Side-chain replacements in a nanobody directed at a MoaD family protein

A phenylalanine on a strand of the target, a MoaD family protein, marked a site that also took in the adjoining loop and a helical surface. All structures and outcomes described here were computed, not measured.

Target sequence: MQIKFFAYLRDYTGCKTTDFPYEEDLYHLAHSLCDVYGDRLRKKMLTPDGEDLGEEIIILVNGRHVAHLGGIHAKLLPGDVVSIFPVVAGG

Starting nanobody: QLQLVESGGGLVQAGGSMRLSCAASRNIAYLVHGWHRQAPGKQRELVAKIFGTLEIYADSVKGRFTISRDNTKNTVYLQMNSLKVEDTAVYYCAARVRSEGDWYWGQGTQVTVSS

Folding the sequences together gives this model.
Amino acid sequence: MQIKFFAYLRDYTGCKTTDFPYEEDLYHLAHSLCDVYGDRLRKKMLTPDGEDLGEEIIILVNGRHVAHLGGIHAKLLPGDVVSIFPVVAGG
Amino acid sequence: QLQLVESGGGLVQAGGSMRLSCAASRNIAYLVHGWHRQAPGKQRELVAKIFGTLEIYADSVKGRFTISRDNTKNTVYLQMNSLKVEDTAVYYCAARVRSEGDWYWGQGTQVTVSS
């Protein structure tokens, strides 16, 4: 599956895009991304307990906001494109 | 629990090659695995990570080191080519099990590159 990082997240991950191993839902994908790319990404991506998406992040799956797809439990397909943005100040 | 055991370290001349192995006590197919190293007087640093087909390398080792995995042997490898004296360090295998929350570490294996 393809992952796109935007704005300062590119600095945290060292890439604009990556061809990432398939995960069945966004919960598993978010955790795997944080395990691969490190703690700076994790602090934005997940709540401190790791059970939900952070408040400072926007995630689109094939251009659709994950809130319309089940939030962190959104199901994913191998060909999906996931775009990850930081929330701009004023949140 | 996950246990990781490194092997393959030792003494090698600069320009030489060496392969490290990390045997895991259980199936590793869906784990994030990595190699880290710590030189004397320095902080531990990432060398390489593998997750599925995704491989990530530190800039200092790109083109010289290759991480790989054999899921049938539950083993992760680090092939080190064109070794330099600055590659001298203790090399640690690490893996993260999502459900367990923490990284697991091996005991380390010494790699010494002589000029």

Residues are numbered sequentially along each chain, not by an antibody scheme. Every replacement was made in the nanobody, on the running best, which was initially the starting design.

1. The first step combined Lys49His, Phe51Met and Gly52Glu in CDR2. Lys49 had hydrogen-bonded to the backbone of target Asp35 and Val36, Phe51 had rested against target Phe20, Pro21, Ser32 and Val36, and Gly52 had grazed Pro21. Computed against the running best, the outcome was negative for binding. No reliable pose emerged, and the loss could not be assigned to any one replacement.

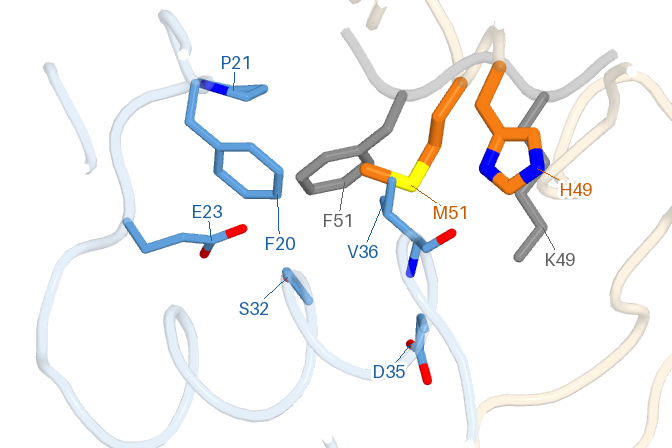
Phe51Met and Lys49His are shown near target Phe20, Asp35 and Val36, with old side chains gray, new ones orange and target residues blue. The close-ups each come from a single predicted structure, whose polar contacts are dashed; the description keeps to bonds found in a majority of the models.

2. Lys49Trp exchanged the lysine that bonded to the target's backbone and leaned on its Val36. Modelled in complex, the variant was seemingly a weaker binder. Its placement was uncertain, but a bulky indole probably could not reproduce the hydrogen bonds of a slender, flexible amine.

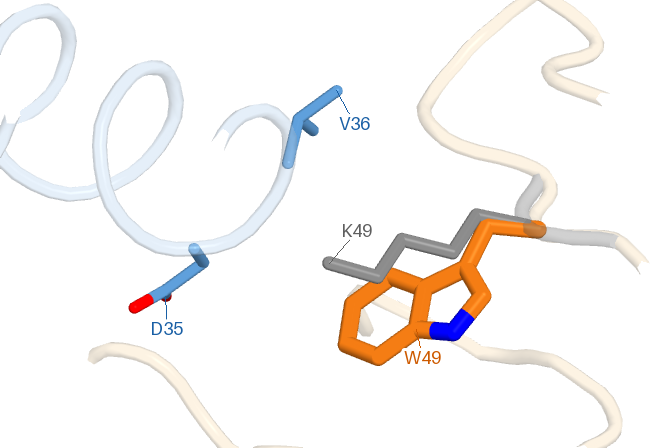
Lys49Trp is overlaid on the earlier pose beside target Asp35 and Val36.

3. Lys49Ile accompanied Arg96His and Arg98Thr in CDR3. Arg96 had formed a salt bridge with target Asp35, close to target Arg42. Arg98 had paired with target Glu23, touched His28 and His31, and hydrogen-bonded to Ser32. Predicted binding worsened. No dependable complex resulted, and the combined loss of polar contacts was a plausible cause.

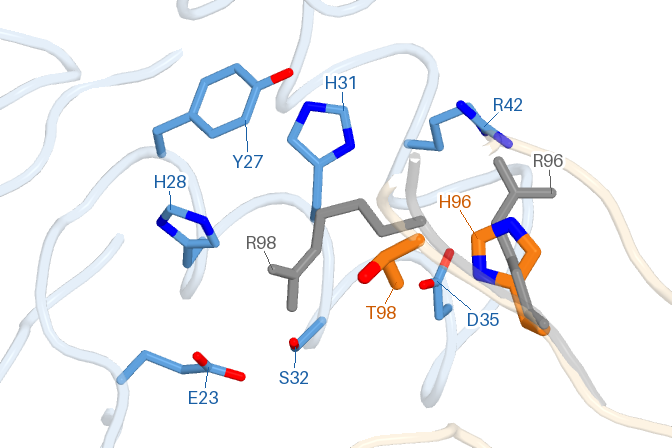
Arg98Thr and Arg96His are overlaid on the earlier pose near target Glu23, His31, Asp35 and Arg42.

4. Leu54Asn altered a CDR2 residue that had lain against target Phe20. In silico, affinity declined relative to the running best. The new contacts were unresolved, though a polar amide would be expected to cover an aromatic ring less well than leucine.

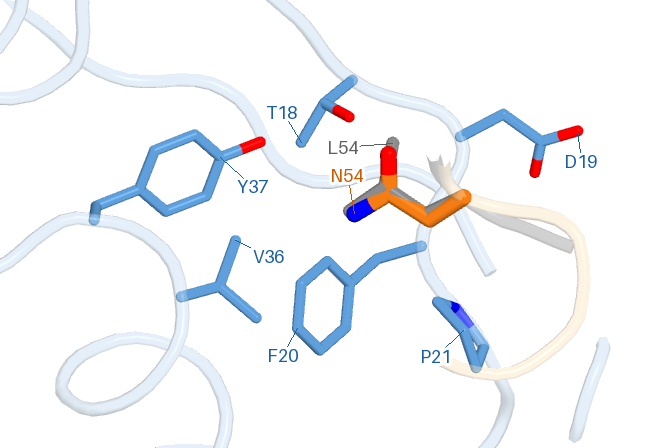
Leu54Asn is superimposed on the earlier pose near target Phe20 and Pro21.

5. Lys49Ile, now alone, removed the amine that reached the backbone of target Asp35 and Val36. Introducing it gave looser predicted binding, with no settled pose. Isoleucine offered hydrocarbon for packing but no side-chain donor, suggesting that the hydrogen bonds mattered.

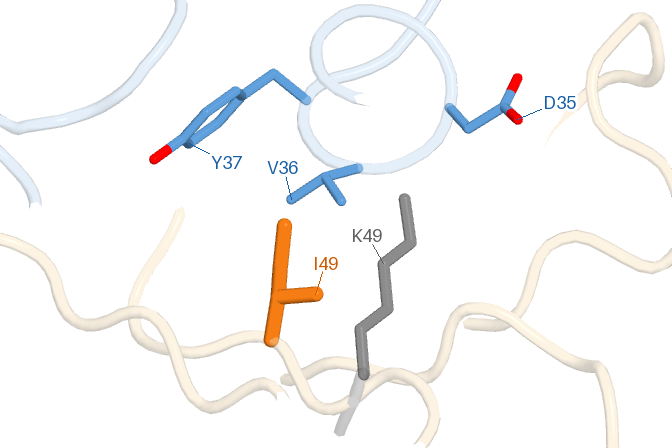
Lys49Ile is shown with target Asp35, Val36 and Tyr37.

6. Val32Met, at a CDR1 position touching target Asp35 and Val36, was joined by Lys49Asn and Leu54Asn, at the contacts with the target's backbone and Phe20. Against the running best, the variant was predicted to bind more weakly. It could not be placed reliably. Leu54Asn had already been unfavorable alone, so the effects of the others remained unclear.

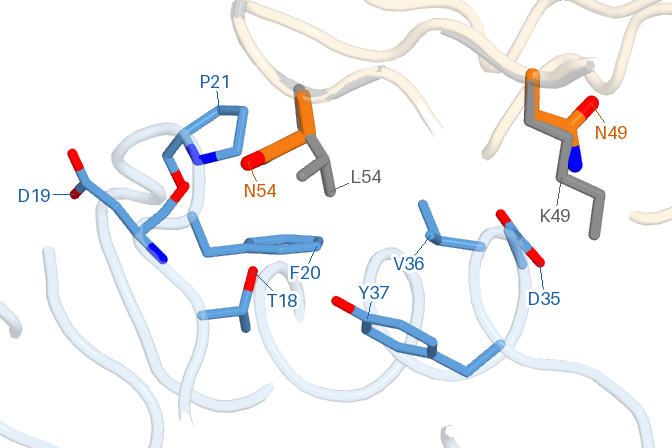
Leu54Asn and Lys49Asn are overlaid on the earlier pose near target Phe20, Asp35 and Val36.

7. Val32Tyr put a large ring where valine had nestled against target Asp35 and Val36. The computed outcome was negative for binding. No trustworthy pose was found, but the space against the helix may have been too small for tyrosine.

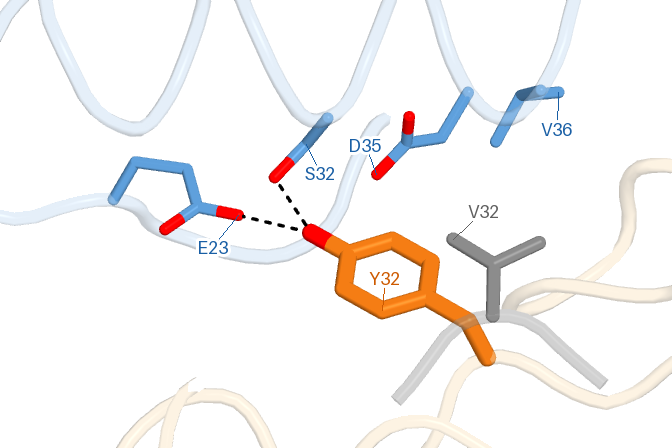
Val32Tyr is shown with target Glu23, Ser32, Asp35 and Val36.

8. Arg98Tyr replaced the arginine that spanned target Glu23, His28, His31 and Ser32. The modelled variant appeared to be a weaker binder. Its contacts were uncertain, although a neutral tyrosine could not have kept the salt bridge, which may explain the decline.

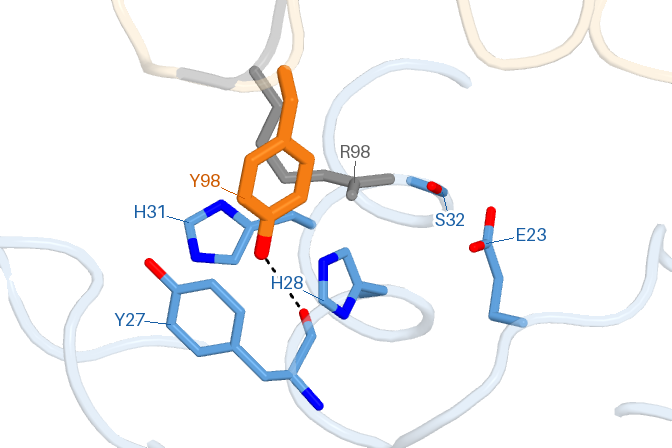
Arg98Tyr is shown with target Glu23, His28, His31 and Ser32.

9. Arg96Gln removed a charge that had paired with target Asp35 but also lain near the like charge of target Arg42. Predicted binding worsened, and the pose was unresolved. Any relief from repulsion apparently failed to repay the loss of arginine's hold on Asp35.

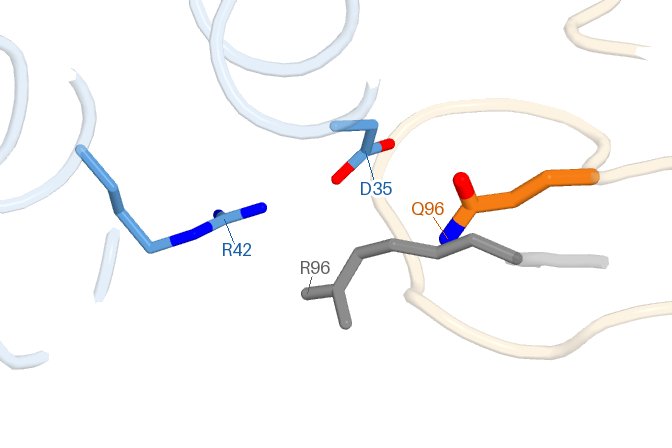
Arg96Gln is shown with target Asp35 and Arg42.

10. Gly52Arg added a long, basic side chain where glycine had only brushed target Pro21. In silico, affinity improved greatly over the running best, and the replacement was carried forward. Arg52 lay against Pro21, hydrogen-bonded to the backbone of target Tyr22 and formed a salt bridge with target Glu23. Nanobody Arg98 lost its own bridge to Glu23, but the new grip on the loop seemingly outweighed this.

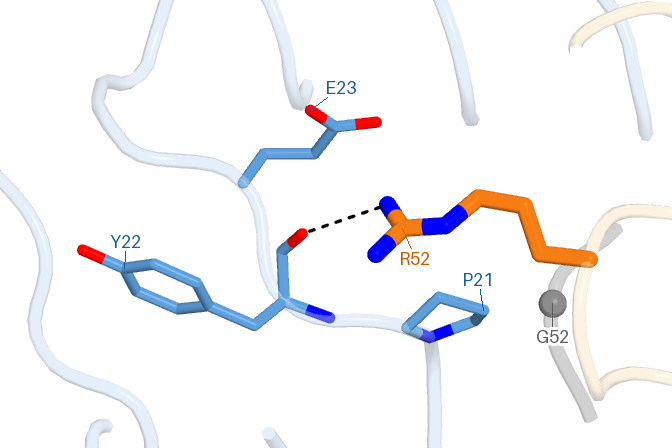
Gly52Arg is shown with target Pro21, Tyr22 and Glu23.

11. Phe51Gln, Thr53Ile and Leu54Phe were made together. Phe51 and Leu54 had both covered target Phe20 and Pro21, while Thr53 had scarcely reached Pro21. Introducing them gave much looser predicted binding and no credible pose. Losing the ring at position 51 probably disrupted the hydrophobic packing, although that change was not isolated.

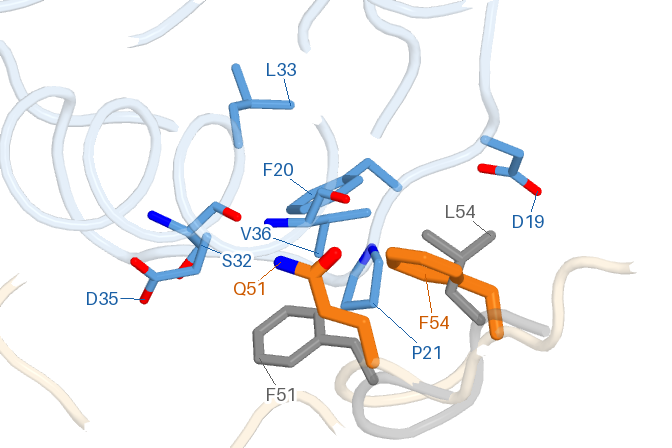
Phe51Gln and Leu54Phe are superimposed on the earlier pose near target Phe20, Pro21 and Val36.

12. Leu54Asn, Ile56Val and Arg96Ser changed residues that had met target Phe20 and Pro21, Tyr37, and Asp35, respectively. Compared with the running best, the variant was predicted to bind far more weakly. Its geometry was uncertain, but smaller or more polar side chains may have thinned the packing in several places at once.

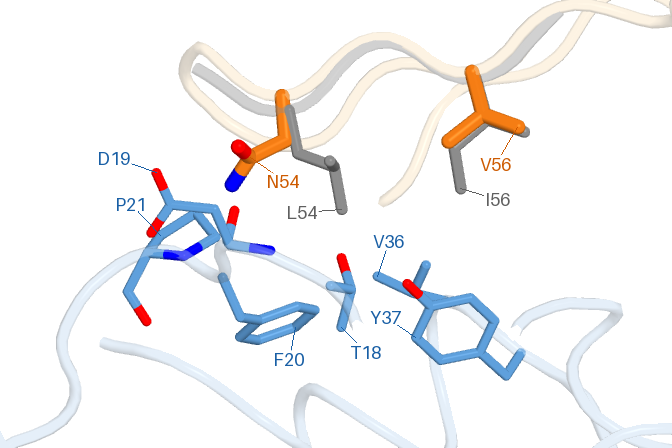
Leu54Asn and Ile56Val are overlaid on the earlier pose near target Phe20, Pro21 and Tyr37.

13. His33Val changed a CDR1 residue with no persistent target contact. The computed outcome was positive for binding, and the variant became the running best. Val33 made no lasting contact either, although nanobody Lys49 regained packing against target Val36. The effect may have been indirect, as the contacts at position 33 did not explain it.

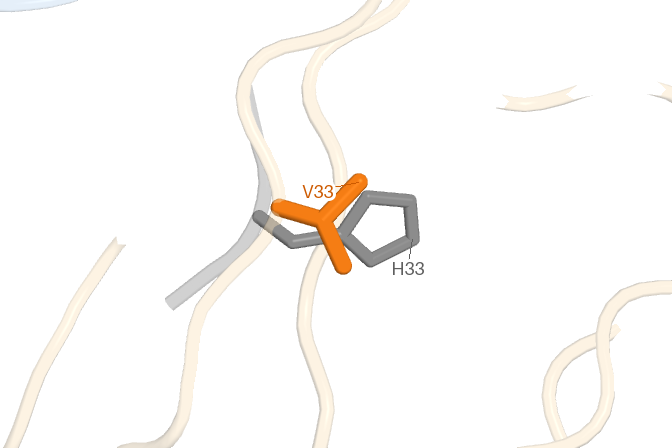
His33Val is shown with no target residue near enough to draw.

14. Leu54Lys placed a charge where leucine had covered target Phe20 and Pro21. Modelled with the target, the variant seemed a much weaker binder and had no well-defined pose. As with asparagine, a polar end group probably suited this hydrophobic patch poorly.

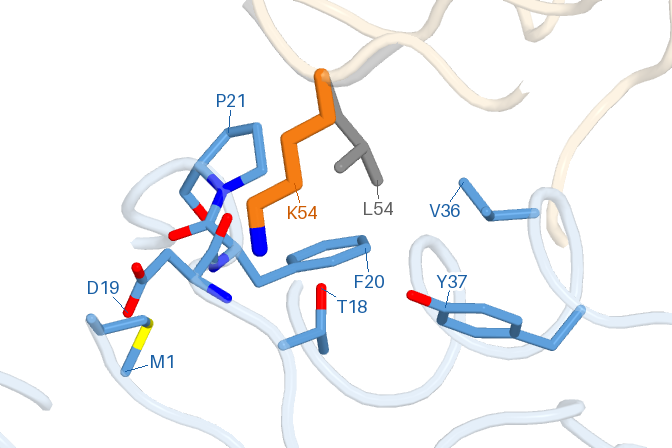
Leu54Lys is superimposed on the earlier pose near target Asp19, Phe20 and Pro21.

15. Phe51Tyr was combined with Arg96Phe and Arg98Tyr. Phe51 had contacted the target's Phe20 and Val36 patch, and by now both arginines formed salt bridges with target Asp35. Predicted binding worsened sharply, leaving the pose in doubt. Removing both bridges or burying a hydroxyl could have been responsible, and Arg98Tyr had already been unfavorable alone.

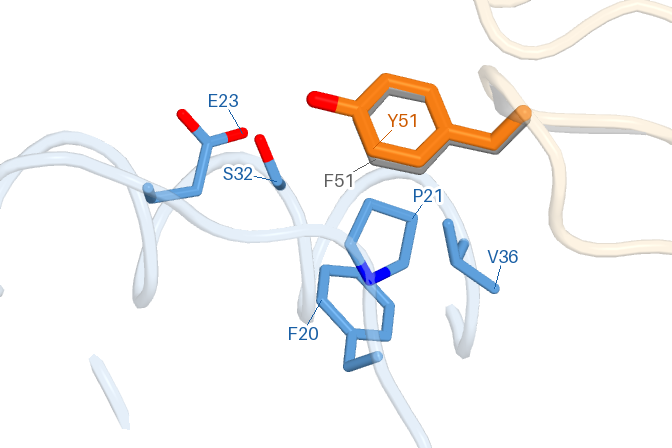
Phe51Tyr is overlaid on the earlier pose near target Phe20, Pro21, Ser32 and Val36.

16. Arg52Lys, Thr53Glu and Arg96Tyr made up this step. Arg52 had held the target loop from Pro21 to Glu23, Thr53 had skimmed Pro21, and Arg96 had paired with target Asp35 beside Arg42. In silico, affinity improved greatly over the running best, and all three were kept. Lys52 retained the Pro21 contact and Glu23 salt bridge but not the bond to Tyr22, while Glu53 settled against Pro21. Tyr96 lay against Asp35 and Arg42 and hydrogen-bonded to the latter, and nanobody Arg98 lost its bond to target Ser32. Unlike glutamine, tyrosine may have removed the repulsion while supplying broad packing, but no replacement could be credited individually.

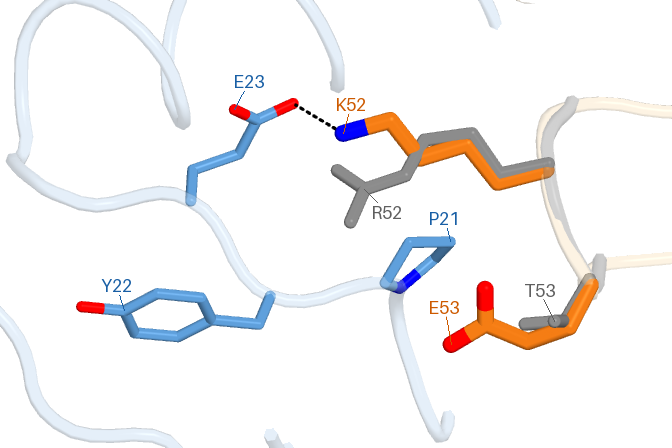
Arg52Lys and Thr53Glu are shown with target Pro21, Tyr22 and Glu23.

The best design overall came from step 16. It differed from the start by His33Val, Gly52Lys, Thr53Glu and Arg96Tyr, and was predicted to bind far better, with a confidently modelled interface.

Final nanobody: QLQLVESGGGLVQAGGSMRLSCAASRNIAYLVVGWHRQAPGKQRELVAKIFKELEIYADSVKGRFTISRDNTKNTVYLQMNSLKVEDTAVYYCAAYVRSEGDWYWGQGTQVTVSS

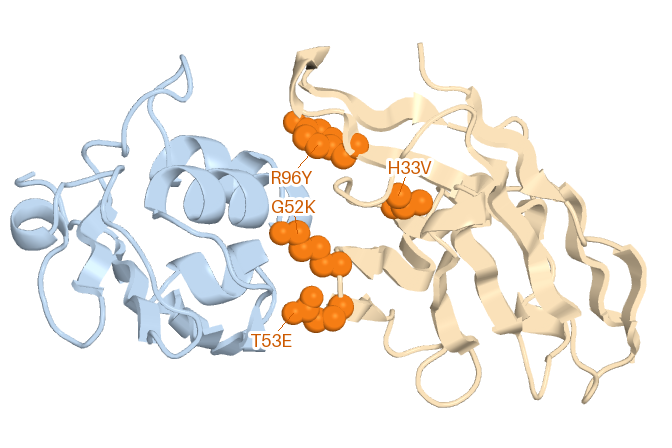
The final complex is shown with the target pale blue, the nanobody pale orange and side chains differing from the start as orange spheres.

For this target, the predictions favored a hydrophobic center, with nanobody Phe51 and Leu54 over target Phe20 and Pro21, Ile56 against target Tyr37, and a compact Val32 against the helix. Around it they favored Lys49 bonding to the target's Val36 backbone, a basic residue at 52 for target Glu23, and Arg98 for target His31 and Asp35. Valine was preferred to histidine at 33, and Tyr96, facing target Arg42, was favored in company with Lys52 and Glu53. The predictions argued against polar or charged residues at 54, a large ring at 32, hydrophobic replacements at 49, glutamine at 96 and tyrosine at 98.